# Mutating a minibinder against an N-acetyltransferase

Target N-acetyltransferase: MTPDRGPSPVIETERLILRRPEAGDLDGFMAFMTSDRSRFAGGVLDPHAAWRAFGVELGHWELRGFGMFAVTERAAPSTCLGMVGPWYPSGWPERELGWLIWPEAEGRGIAGEAAAAARDHAFGTLGWETAVSYIHPQNARSIALAERLGARRDDAAARPPGEDARETVVYRHRRAA

Starting minibinder: GEIFEKLIELIELVDNHVEEDSDELYQLIHESKLKVEEGEVTLEDIEEIENYYASMKNGNNPEIIKVIEELKELVQ

Predicted starting complex, target first:
Amino acid sequence: MTPDRGPSPVIETERLILRRPEAGDLDGFMAFMTSDRSRFAGGVLDPHAAWRAFGVELGHWELRGFGMFAVTERAAPSTCLGMVGPWYPSGWPERELGWLIWPEAEGRGIAGEAAAAARDHAFGTLGWETAVSYIHPQNARSIALAERLGARRDDAAARPPGEDARETVVYRHRRAA
Amino acid sequence: GEIFEKLIELIELVDNHVEEDSDELYQLIHESKLKVEEGEVTLEDIEEIENYYASMKNGNNPEIIKVIEELKELVQ
């Protein structure tokens, strides 16, 4: 299916605007992915790799017609605080609900609010029947978020290429009844 | 059960109120959740969470302290 090139989708919550990532989000993304804070989220990357990873975030939208959203506050919609949303690059066994939250957004309830909205978008707007989160087993913060969203560990699920149980546990999200 | 649900409540408070370097706090809570699932959680496990939180900058949120005290009562 060829993606529709209409206006970019926007998700609004009580405090947040989730919007398609833009070139202006690059510096914040690179700062996160080159820092130790990304060690369980696909980092730590050198700047060359981080730049390419952001290119993939943008390109995913072009290739799939959906992707991860830049998380912003309603009061400051130009300031990206993280990336949250649907993720399904080539080689992924299943559709993923992913999240990267910058340290500046921690302790403010932003991750939970954004992830719940992105999940609802994936199930409602994209029509997904299920989604998974691929989480490093030592990433207790992300495991906690998955559990708060109602996801359950699924040890039988396939993992992305090159990943085994030492690197990835799978948490399964289901559409609410 | 009740202990597991209280640990989830604690996580929500940490998500909403703990703005700095909380990774170890999440790890300690996660370790207790795993022990709850095995029926092995102890007062010492909750006290480890309590001691770490008290050592943190701004480790004084009264809602978090209350939930930790409730957890200590539940595991005894």

Every structure and effect described here was computed, not measured.

## Trial 1

Under D15→F + N16→Q + V18→T, predicted binding was severely impaired, and the starting design remained the template. Binder D15, in helix 1, had formed a salt bridge with target R148 and backbone hydrogen bonds with target R108 and G109, while binder N16 and V18 only grazed that loop. The variant could not be placed reliably, perhaps because phenylalanine cannot pair with arginine's charge.

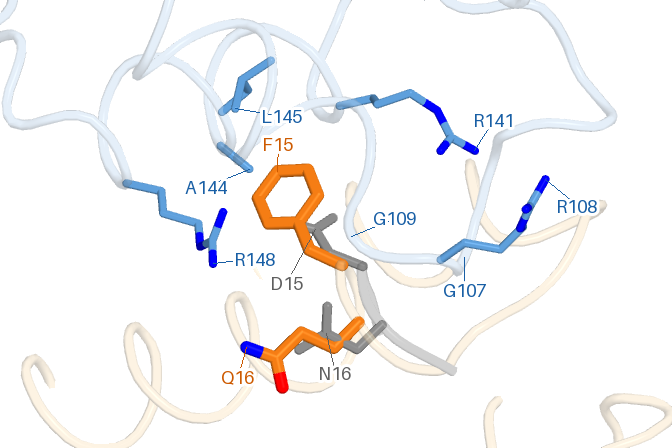
D15→F and N16→Q near target R108, G109 and R148, with old side chains gray, new ones orange and target residues blue. Dashes in these pictures mark polar contacts in a single prediction; a bond that most other predictions lack is treated as absent in the text.

## Trial 2

The E12→I + V18→N + Y26→F variant was expected to bind far more weakly than the template. It gave up the helix 1 acid that paired with target R148, and the hydroxyl of a helix 2 tyrosine lying against target A140, R141 and A144. No dependable complex emerged to show which mattered.

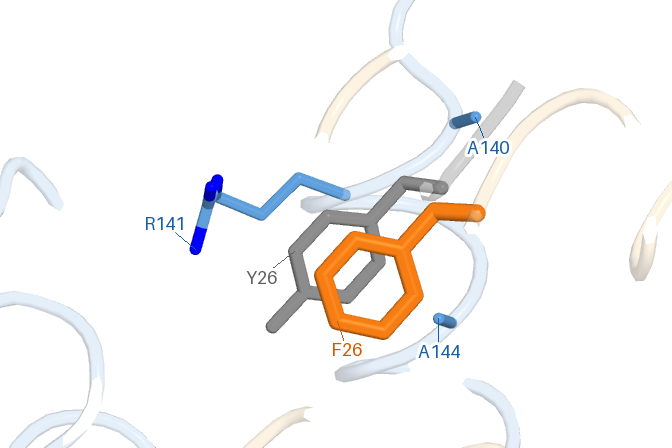
Y26→F beside target A140, R141 and A144.

## Trial 3

Carrying H17→N + H30→Q + K33→R, the binder was predicted to engage the target less readily. Binder N17 lost histidine's backbone hydrogen bond to target G107, while Q30 still rested on target A140 and I143. Binder R33 kept the salt bridge to target E147 but approached target R152. That repulsion and the lost bond may have outweighed new packing by binder F4 and I8.

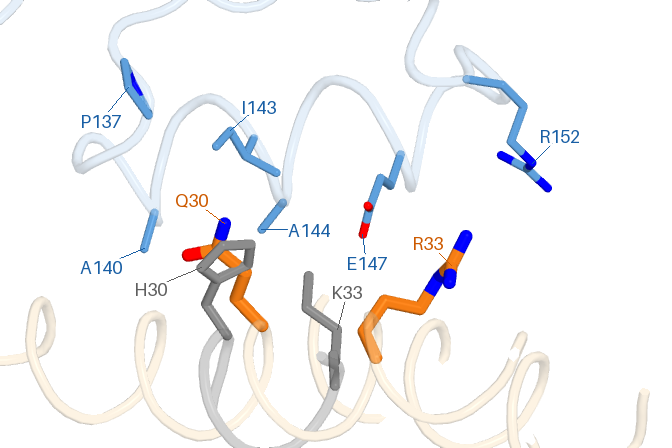
H30→Q and K33→R with target A140, I143, E147 and R152.

## Trial 4

In the D15→Q + E19→D + Y26→F variant, modelled recognition of the target was much poorer, with no trustworthy pose. Glutamine kept binder position 15 polar but removed the charge facing target R148. The shorter loop residue by target G107 and the missing tyrosine hydroxyl could also have contributed.

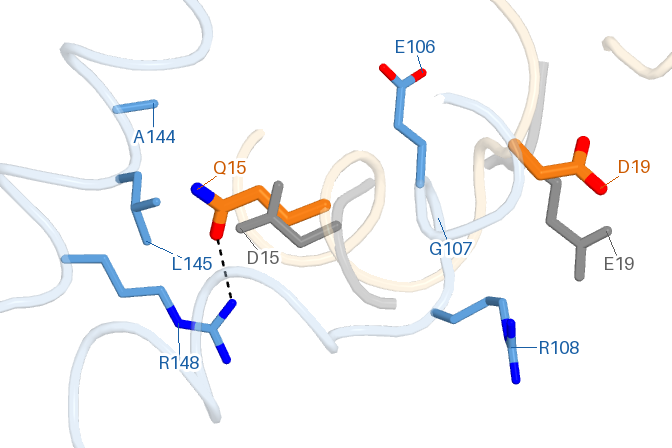
D15→Q and E19→D near target G107, R108 and R148.

## Trial 5

Under E12→I + D15→Q + N16→H, predicted binding fell sharply and the binder found no settled position. Both acids that had paired with target R148 were gone, plausibly leaving helix 1 without its electrostatic anchor.

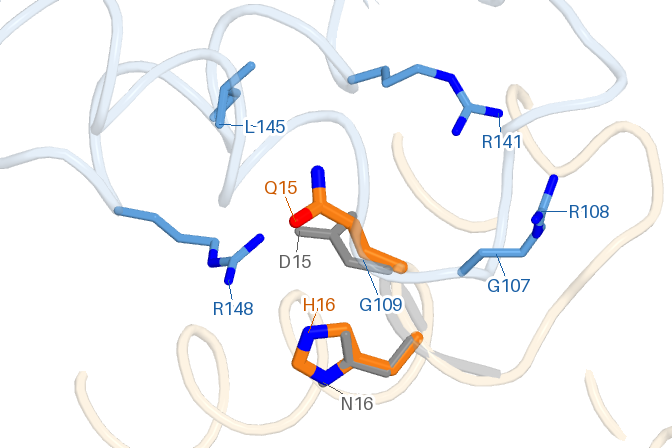
D15→Q and N16→H, overlaid on the earlier pose, near target G109 and R148.

## Trial 6

The V14→I + H17→Q variant was expected to bind more strongly and became the template. Binder I14 only brushed target G107, as valine had, and Q17 kept the backbone hydrogen bond to it. Binder E19 gained packing on target R108, while D23 lost its salt bridge to target R39. These shifts did not clearly explain the gain.

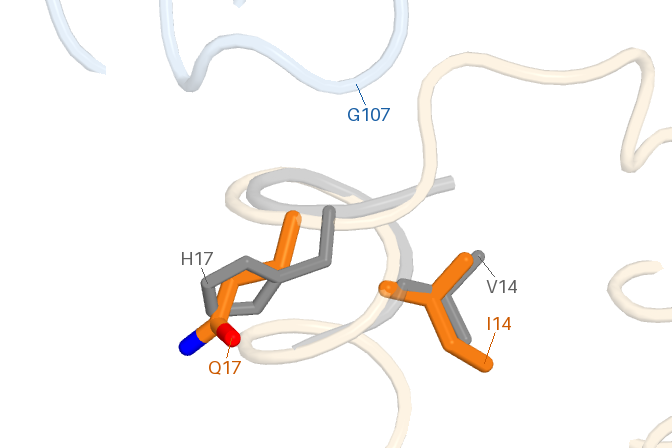
V14→I and H17→Q beside target G107.

## Trial 7

With D15→L + S22→Q + D23→E, the binder was predicted to engage the target far less readily, and its placement was uncertain. Binder S22, in a loop, had hydrogen-bonded to target R141, and D23, in helix 2, had paired with target R37 and R141. Longer side chains may have fitted poorly there, and leucine removed the acid facing target R148.

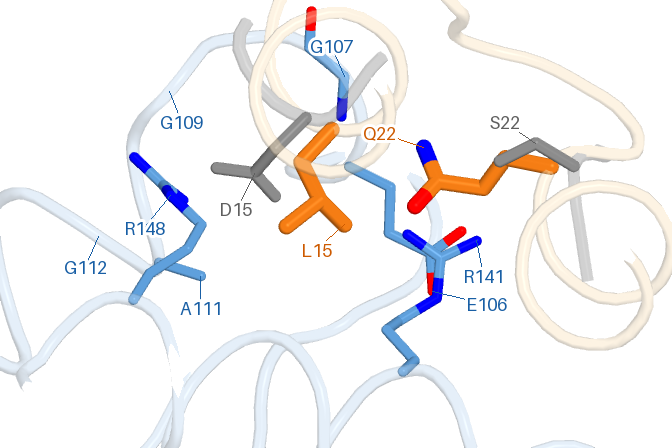
D15→L and S22→Q, overlaid on the earlier pose, near target R141 and R148.

## Trial 8

In the I14→V + D15→N + Y26→H variant, computed recognition was much poorer, with no reliable complex. Binder position 14 merely reverted to its original residue. Likelier causes were asparagine's lack of charge beside target R148 and histidine's smaller ring against target A140, R141 and A144.

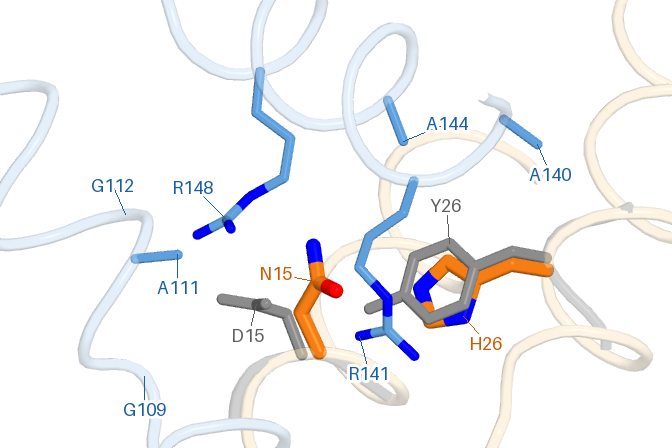
D15→N and Y26→H, overlaid on the earlier pose, with target A140, R141, A144 and R148.

## Trial 9

Under I11→V + D15→N + Y26→F, predicted binding was badly impaired, and no credible pose formed. Binder I11, in helix 1, had leaned on target A144 and R148. Trimming it coincided with losing the D15 charge and Y26 hydroxyl, so its own effect stayed unknown.

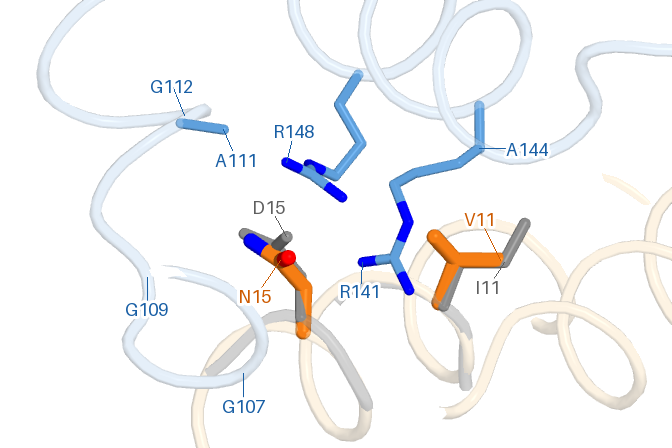
D15→N and I11→V near target A144 and R148.

## Trial 10

The I14→L + D23→K variant was expected to bind far more weakly and could not be positioned with confidence. Binder position 14 had hardly touched the target, so the charge reversal was the stronger suspect: lysine would be repelled by target R37 and R141, the aspartate's former partners.

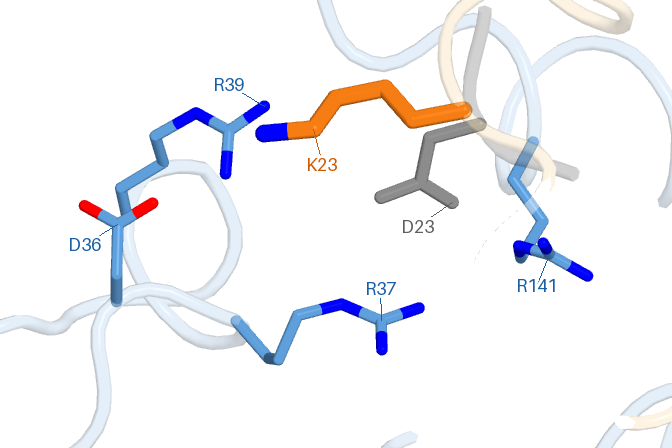
D23→K, overlaid on the earlier pose, near target R37, R39 and R141.

## Trial 11

Carrying I11→S + N60→D + K66→E, the binder was predicted to engage the target far more readily, and it became the template. Binder S11 only skimmed target A144, giving up isoleucine's packing. Binder D15 added a backbone hydrogen bond to target G107, while D23 regained target R39 and escaped the like charge of target E106.

Binder positions 60, in a loop, and 66, in helix 4, made no lasting target contact. The small serine may have let helix 1 settle differently, or added negative charge may have suited this arginine-rich site; the trial could not separate these.

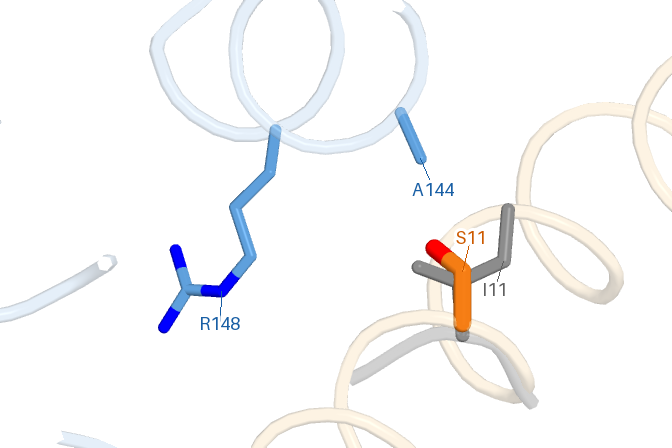
I11→S beside target A144 and R148.

## Trial 12

In the V18→I + E19→M + D21→E variant, modelled recognition was much poorer. Within this binder loop, I18 gained a backbone hydrogen bond to target G107 and packing on target G107 and R108. However, M19 lost glutamate's contact with both, and position 21 stayed out of contact. The new interactions perhaps could not replace an acid near target R108.

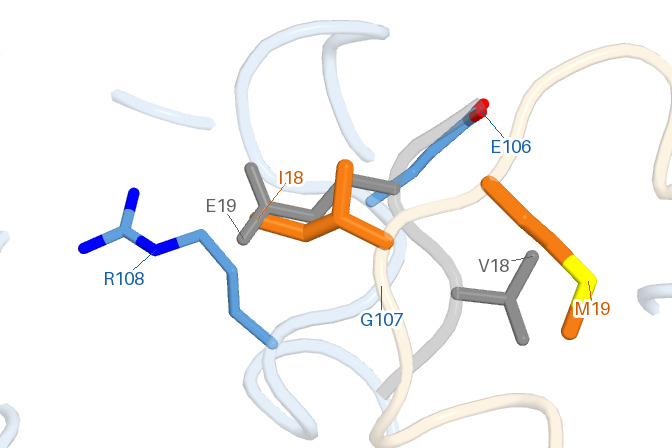
E19→M and V18→I by target E106, G107 and R108.

## Trial 13

Under F4→H + E19→K + E37→R, predicted binding dropped steeply, although binder R37, in helix 2, gained a salt bridge to target E147. Binder H4 remained marginal, and K19 still lay against target G107 and R108. Bringing positive charge to that arginine was a plausible cost.

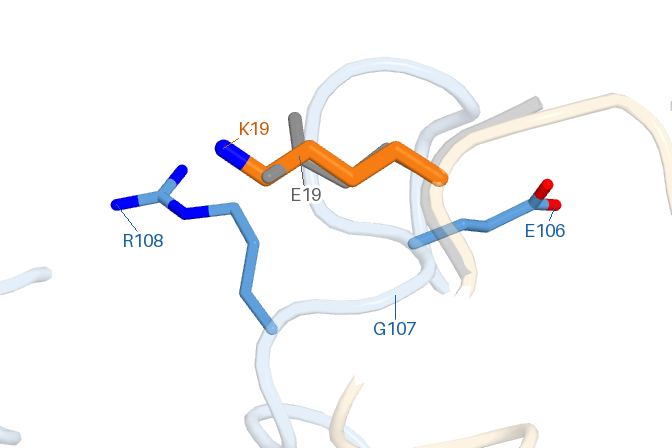
E19→K by target E106, G107 and R108.

## Trial 14

The E19→R + Y26→A variant was expected to bind far more weakly than the template. Binder R19 kept its packing but put a like charge beside target R108. Binder A26 still touched target A140 and R141 but no longer reached A144. Repulsion and reduced surface coverage may both have hurt.

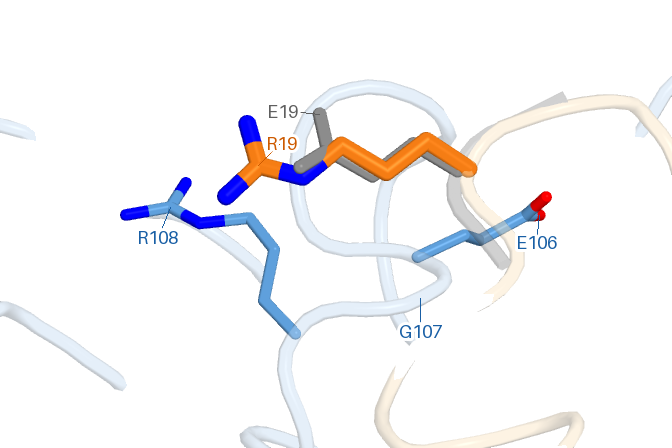
E19→R by target E106, G107 and R108.

## Trial 15

With D15→N + E19→K, the binder was predicted to engage the target much less readily. Binder N15 kept backbone hydrogen bonds to target R108 and G109, lost the one to G107, and hydrogen-bonded to target R148. Binder K19 retained only glancing contact with the target loop. Neutral hydrogen bonding apparently could not compensate for removing two acids.

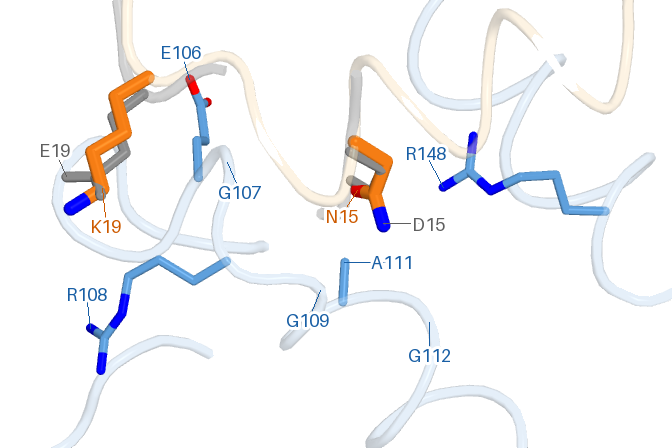
D15→N and E19→K near target G107, R108, G109 and R148.

## Trial 16

In the F4→W + Q17→H + E69→K variant, computed recognition was better, making it the new template. In binder helix 1, the larger W4 ring lay against target E147, which phenylalanine had scarcely reached, and the restored H17 kept the backbone hydrogen bond to target G107. Binder K69, in helix 4, made no persistent contact, and D23 lost its bridge to target R39. Tryptophan's added packing was a plausible, though unisolated, explanation.

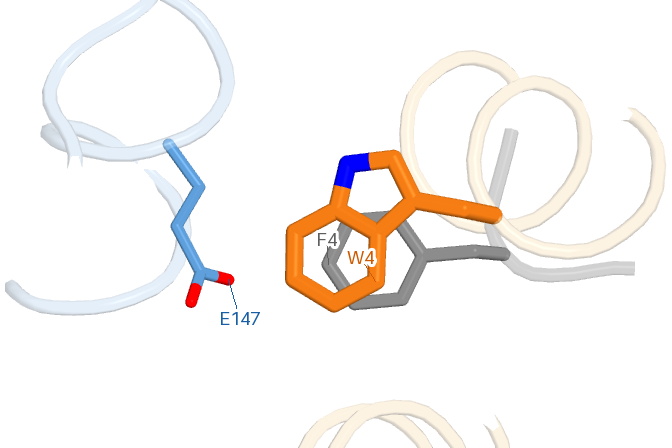
F4→W beside target E147.

## Trial 17

Under W4→Q + I8→K + Y26→W, predicted binding was greatly impaired. Binder Q4 and K8 both lost contact with target E147, and the lysine sat against positively charged target R148. Binder W26 kept target R141 and A144 but lost A140. Binder H30 picked up target A140 and D23 regained target R39, seemingly too little to offset the losses.

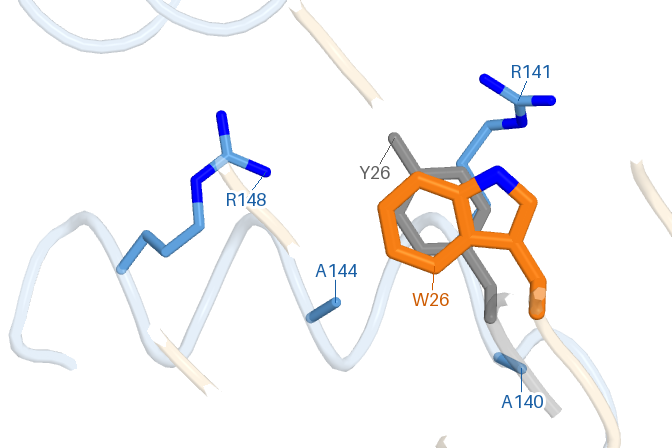
Y26→W with target A140, R141, A144 and R148.

## The final design

The best design came from trial 16, with a confidently modelled interface and far stronger predicted binding than the start. It carried F4→W + I11→S + V14→I + N60→D + K66→E + E69→K.

Final minibinder: GEIWEKLIELSELIDNHVEEDSDELYQLIHESKLKVEEGEVTLEDIEEIENYYASMKNGDNPEIIEVIKELKELVQ

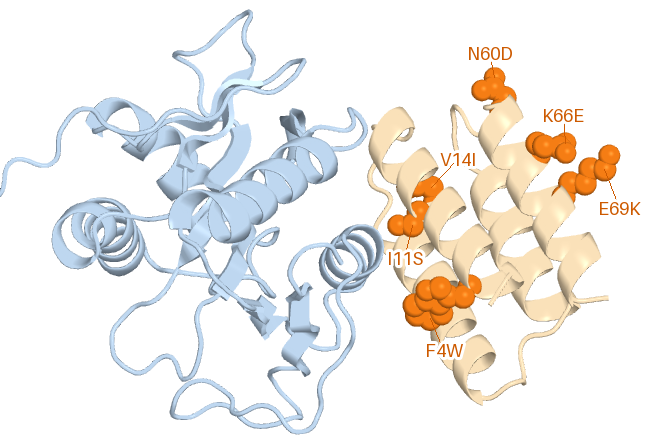
The final complex, with the target pale blue, the binder pale orange and side chains that differ from the start as orange spheres.

## What this target wants

The predictions favored acids facing the target's arginines: binder D15 and E12 at R148, D23 at R141, and E19 near R108. Binder positions 15 and 17 held the target's G107–G109 loop through backbone hydrogen bonds, with histidine or glutamine serving at 17. Binder S22 supplied a short hydrogen-bonding side chain for target R141, and K33 a positive partner for target E147.

Along the target's A140–R148 helical stretch, the favored binder offered large nonpolar surfaces at W4, I8 and Y26, further packing from Q27 and H30, and a small serine at 11.

The predictions argued against removing the acid at binder position 15, placing positive charge at 8, 19 or 23, and replacing Y26, even with another aromatic residue. Because every trial combined mutations, these preferences remained inferences from grouped changes.